Mutating a minibinder against a Pseudoalteromonas DUF4402 protein

The target is a DUF4402 domain-containing protein from Pseudoalteromonas, possibly just one domain of it. Its site consists mostly of beta strands, with some loops, and is rich in hydrophobic side chains.

Target sequence: MKCTSWFLLLMLLCIPYSKGIEIDPLNFGIIVIPDNSKPHTLVLSANNTSRSDSLHILQTGNPAKLLFENLPARKQVFFSDNAAATRLTSPYTGNYFTIDTLLYRNSVFTDEVGAVLLSVGAQISTSGNAMSYNDGAYSGLIEVTLSY

Starting 94-residue minibinder: MSIYIYLYNDDSDDDRPPKVIQLGNAYALKVRLDGKWYKAFLVREPDEDGDPGFYFWHNLSIEEVDEDVDEDELLEAFEEVIEENADEYGEFFQ

Structure prediction before any mutation:
């Protein structure tokens, strides 16, 4: 009894185990929203540039940095996410931002020790619902998945 | 993963939008952030390689001020910032 069939079952169940460590959270900085009668867009690139159609950017943010370890060395890996349409919310208001998409390289090679550091930007939009926003922080939770 | 956004918007509870003075692509703002008042001076640069109507934003300065700083004081400070930054950003002040 070598547990060979057990290992095969465990390997099938291990498919969703590639989770990263958040070194830096994704941060969109500080913006002024002059008008919310229609959606307006903020784009923060994975290369740490910020741009917008009409939002005034008082302070730029930073992309997320995600560290994935314990991977095969020098192996091509692929990334995916579930972020589209996720809302960024505050406990003090019903208004929100919508994540349109995350911005990142969809594949890279791991290094000599089986690690990779992924930079993640995003495009987000104001709600466009003609309601004002309260001052304060808006946040949400997203998941980035590595596969190979 | 968590995304953290810190946003400033004019609060509608007192009908006071942020004071904004614009000269071309340069902006002077008086804004409230976390209960404190600031004057901020920004310039936007068209994203020539990207989508039409998008801009990169550069903060020229931001300083805490008293709540009662008025539009004339903001304009005077703005004129000084414009002069100080004309060499680097003057093409955007038109």

All structures and binding outcomes here are predictions, with no measurements behind them.

The binder's first strand makes backbone hydrogen bonds with target L26 to I31 on one side and target G136 to I142 on the other. A second patch, around the binder's fifth strand, covers target R51 to L58. Residues are the binder's unless marked as the target's. Each variant is made from, and compared with, the working design, meaning the best one so far.

The first mutation is S2K, at a serine that has a backbone hydrogen bond to target E22. Due to S2K, the predicted interaction is severely undermined. The binder has no reliable placement, so contacts cannot explain the loss, but a nearby glutamate is evidently no guarantee that lysine will fit.

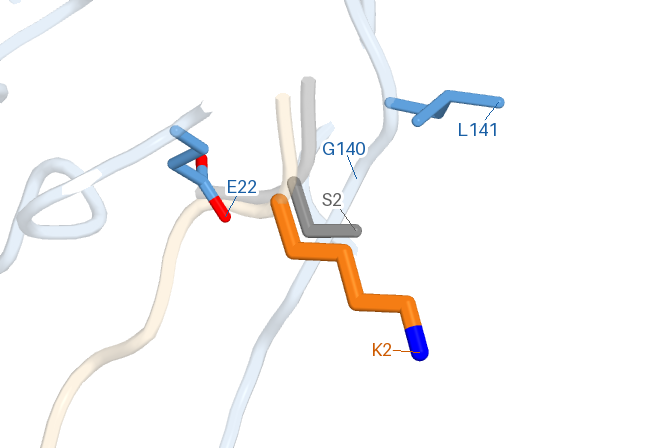
S2K beside target E22, G140 and L141, with the old side chain gray, the new one orange and target residues blue. Throughout, dashed lines are the polar contacts of just the one model drawn; the discussion ignores those that don't recur across predictions.

Next come I3L, F56Y and W57H together. I3 sits among target L26, F28, L88, I99 and I142, F56 rests on target R51, and W57 lies along target L55 to I57. As a result of these mutations, predicted affinity falls sharply. No convincing complex emerges, and the blame cannot be divided among them.

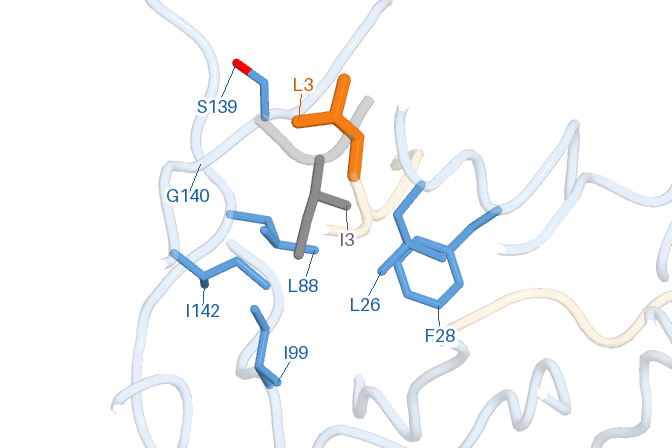
I3L, overlaid on the earlier design's pose, near target L26, F28, I99 and I142.

I5L moves the branch point of a side chain touching target F28, L88 and Y138. In this variant, the modelled interaction is preserved, and the working design stays. Leucine keeps target F28 and meets target I31 and F97 instead of the others, apparently an even exchange of hydrophobic contacts.

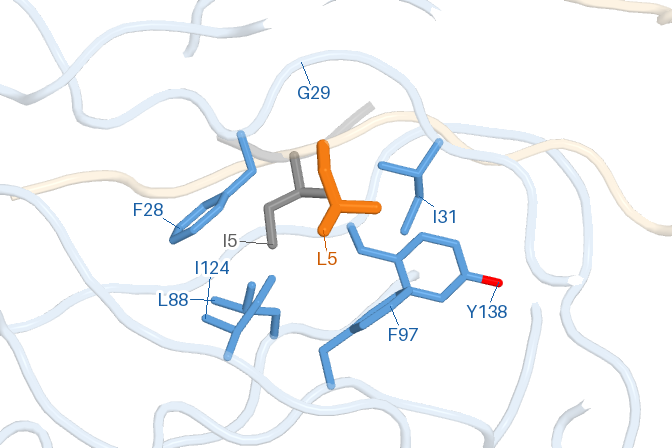
I5L among target F28, I31, L88, F97 and Y138.

I3W, I5V and D10V alter both isoleucines that touch target F28, plus an aspartate with no steady partner. From what the model says, the set likely has no effect on binding, and it is not kept. W3 contacts target L26, G140 and I142, V5 retains target F28 and L88, and V10 reaches target V32. Y6 and L33 lose target I30, so gains and losses may cancel.

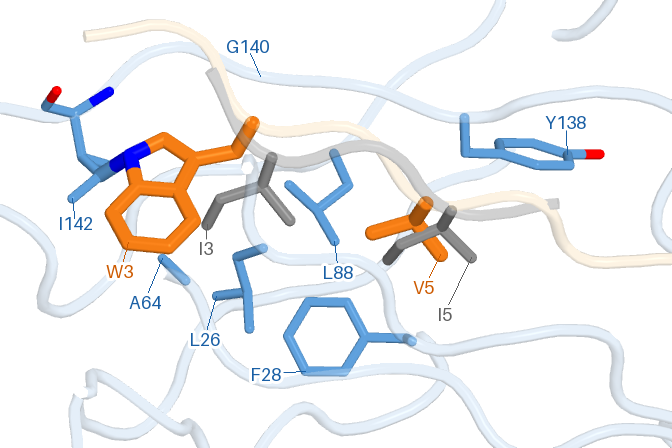
I3W and I5V with target L26, F28, L88, Y138 and I142.

Another combination is I3L, L7V and N59R. I3 occupies the hydrophobic patch around target F28, L7 touches target I31, F97 and Y138, and N59 hydrogen-bonds to the backbone of target L58. Due to these mutations, the computed interaction is reinforced, and all three enter the working design. L3 gives up target L88, V7 trades target I31 for I33, and R59 keeps the hydrogen bond. The strand may seat better, though no single mutation can take credit. The earlier loss with I3L now points toward F56Y or W57H.

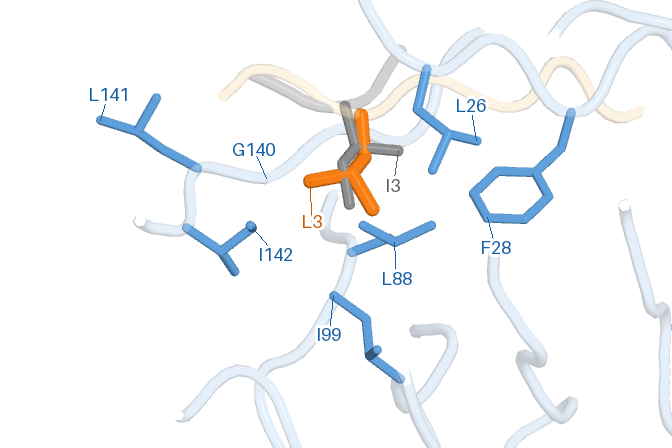
I3L among target L26, F28, L88, I99 and I142.

V7L, L42V and D47N change the valine against target I33, F97 and Y138, a leucine on target L58, and an aspartate salt-bridged to target R51. As a result, expected affinity drops steeply, leaving no dependable bound structure. The starting design accommodates L7, which casts suspicion on shortening L42 or neutralizing D47, but neither is tested alone.

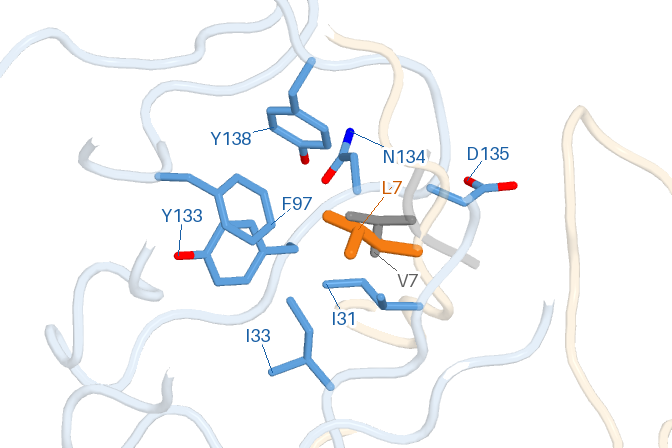
V7L near target I31, I33, F97 and Y138.

M1F, I5Y and R16S come together. M1 nestles among target L26, A64, L66, L102, V120 and I142, I5 now touches target F28, I31, F97 and Y138, and R16 has no stable contact. In this variant, the predicted interaction is about the same, so nothing carries forward. F1 touches target E22, L66 and I142, while Y5 swaps target I31 for L88. S2, Y4 and N9 lose some contacts. The groove seems to accept these rings without net benefit.

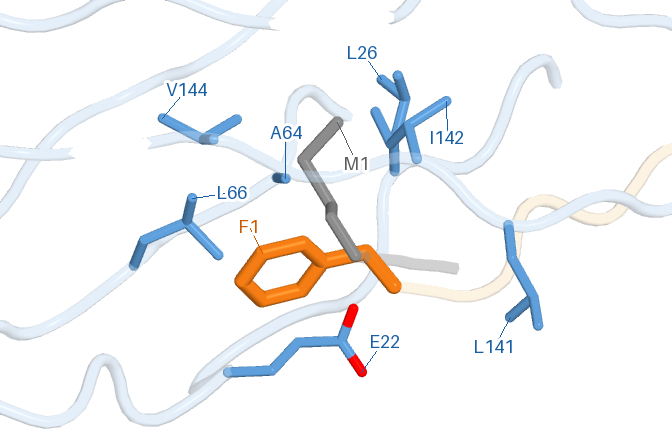
M1F with target E22, L26, A64, L66 and I142.

G53N adds a side chain to a loop glycine that only grazes target S52 and D53. According to the model, it likely leaves binding unchanged, and glycine stays. Asparagine makes equally marginal contact, which probably explains the indifference.

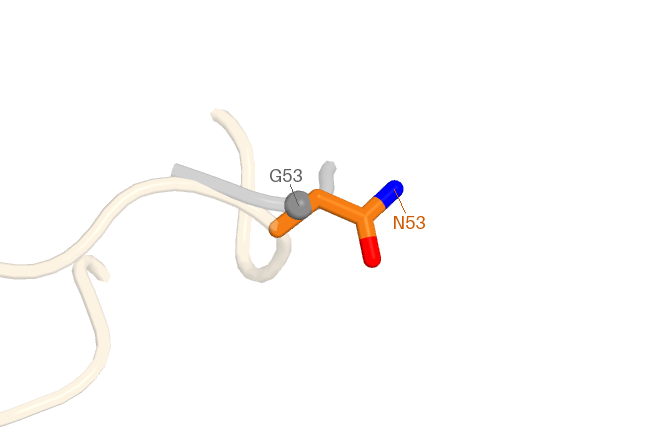
G53N, with no target residue close enough to draw.

Y6L replaces a ring lying against target I30 and A137. With this mutation, the modelled interaction is undisturbed, and the working design keeps tyrosine. Leucine retains both partners and the backbone bonds to target G29 and I31, suggesting that nonpolar bulk is enough here.

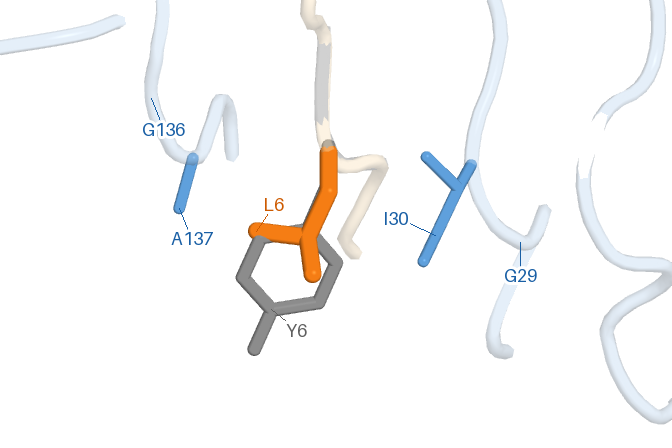
Y6L beside target G29, I30, G136 and A137.

R44S removes a charge from the fourth strand, at a position without lasting target contact. As a result of R44S, predicted affinity decreases. Serine has no steady partner either, so the contacts do not explain this. Arginine might support the binder's own fold or charge balance.

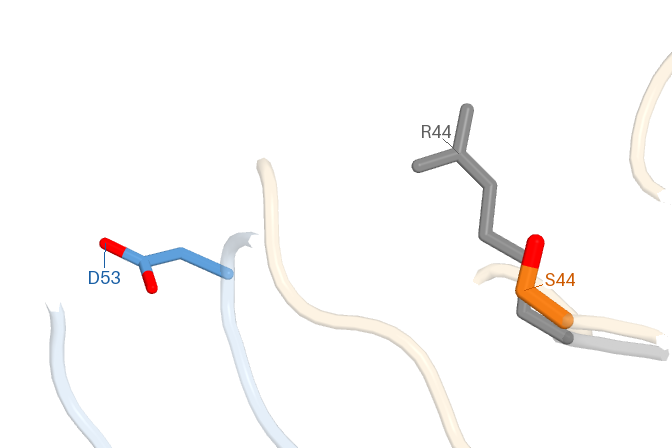
R44S with target D53.

N9Y replaces an asparagine that hydrogen-bonds to the backbone of target Y133 and has a backbone bond to target D135. In the N9Y variant, the computed interaction is strengthened, and it becomes the working design. Tyrosine gives up the first bond but lies against target I33, D35, S132 and Y133. Y8 gains target V32 and D135, and D10 pairs its backbone with target I33. The ring plausibly anchors this end of the strand and extends the pairing.

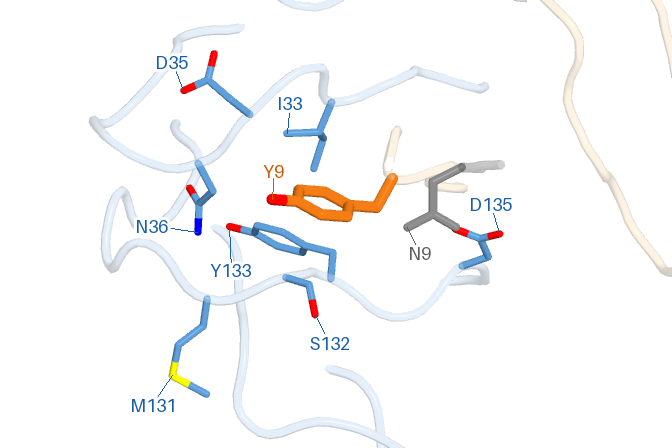
N9Y among target I33, D35, S132, Y133 and D135.

W57H now appears alone. The tryptophan covers target L55, H56 and I57 and hydrogen-bonds to the backbone of target L55. From what the model says, W57H likely diminishes binding greatly, with no trustworthy placement left. Histidine can also donate a hydrogen bond, but probably lacks the indole's reach and hydrophobic surface. This could also account for the earlier loss with I3L and F56Y alongside.

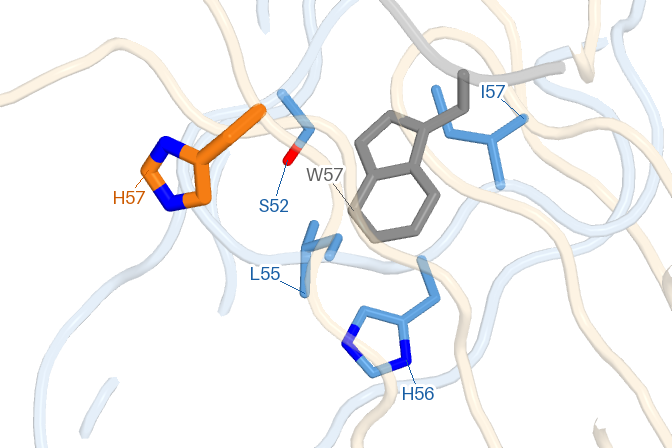
W57H, overlaid on the earlier design's pose, near target S52, L55, H56 and I57.

Y6Q puts an amide where tyrosine now touches target I30, G136 and A137. Due to Y6Q, the predicted interaction is badly undermined. Glutamine keeps the backbone bonds but loses target A137, while D10 loses its pairing with target I33 and W57 its packing against target L55. Since leucine is tolerated in the earlier design, polarity is a likelier cause than the missing ring.

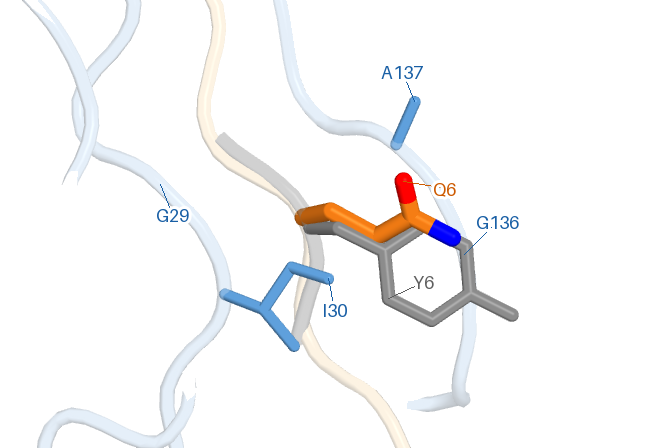
Y6Q beside target G29, I30, G136 and A137.

L42F, D51V and W57V all alter the second patch, where L42 touches target L58, D51 forms a salt bridge with target R51, and W57 covers target L55 to I57. As a result of the trio, computed affinity decreases drastically, and the binder's position becomes uncertain. Given W57H, losing tryptophan may be sufficient, though the added bulk and lost charge could contribute.

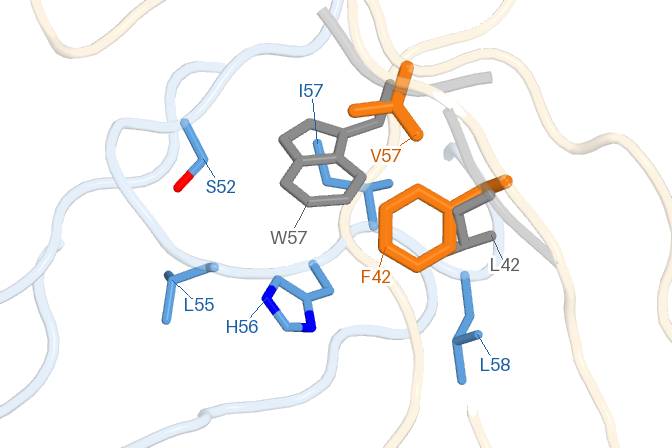
W57V and L42F, overlaid on the earlier design's pose, near target L55, H56, I57 and L58.

F56P puts proline in the fifth strand, replacing the ring on target R51. In this variant, the modelled interaction is greatly weakened, with no well-defined complex. Proline removes the aromatic surface and, with its constrained backbone, may also distort the strand.

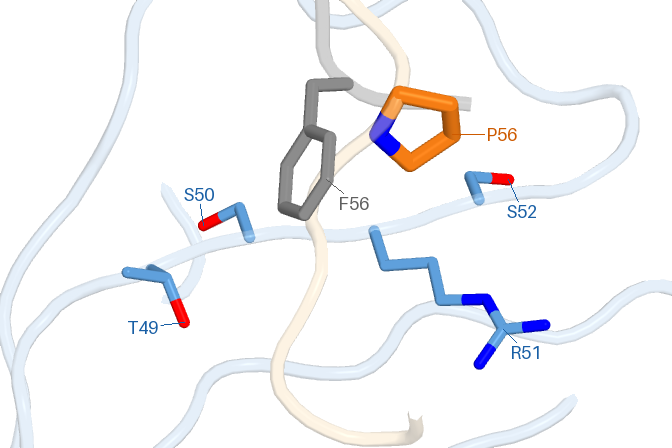
F56P near target T49, S50, R51 and S52.

F56D replaces that same ring on target R51 with a negative charge. By the model's account, it likely diminishes binding severely. Aspartate only brushes target S50 and R51 and forms no salt bridge. Together with F56P, this suggests that the position needs a broad surface to lay against the arginine.

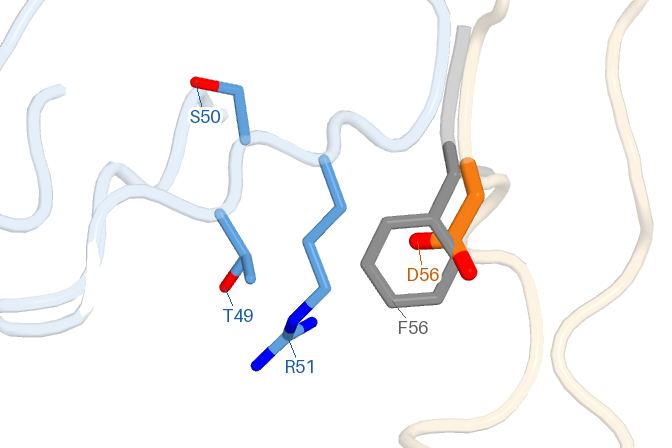
F56D near target T49, S50 and R51.

Y8A trims a tyrosine that touches target V32 and D135 and pairs its backbone with target I31 and I33. Due to Y8A, the predicted interaction is reinforced, and the mutation is kept. Alanine retains only the bond to target I31, and L3 and Y9 shed some packing. However, L29 reaches target H56 and R32 forms a salt bridge with target D135. Removing the ring may let the binder's body settle closer.

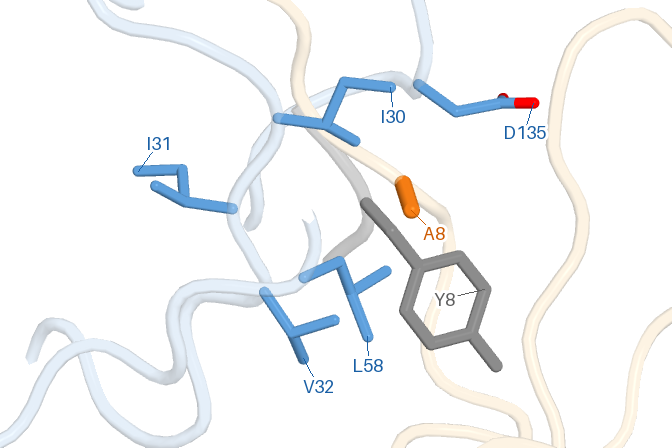
Y8A with target I30, I31, V32, L58 and D135.

That variant is the best overall. It carries I3L, L7V, Y8A, N9Y and N59R, has a confidently modelled interface, and is predicted to be a far better binder than the start.

Final sequence: MSLYIYVAYDDSDDDRPPKVIQLGNAYALKVRLDGKWYKAFLVREPDEDGDPGFYFWHRLSIEEVDEDVDEDELLEAFEEVIEENADEYGEFFQ

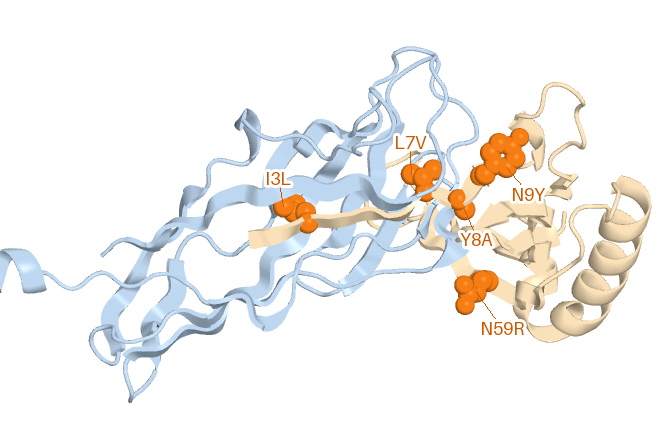
The final complex, with the target pale blue, the binder pale orange and side chains that differ from the start as orange spheres.

For this target, the predictions favor a first strand paired along both edges, with hydrophobic side chains at positions 1, 3, 5 and 7 filling the groove lined by target L26, F28, F97, Y138 and I142. Their exact shapes appear fairly flexible, especially at 5. They also favor tyrosine or leucine at 6, a small residue at 8 and tyrosine at 9.

The second patch looks less forgiving. The predictions favor F56 against target R51 and W57 over target L55 to I57. Keeping L42 on target L58, and D47 and D51 beside target R51, also seems prudent, although those are only tested in combinations. The changes they argue against are lysine at 2, glutamine at 6, serine at 44, proline or aspartate at 56, and smaller replacements for the tryptophan at 57.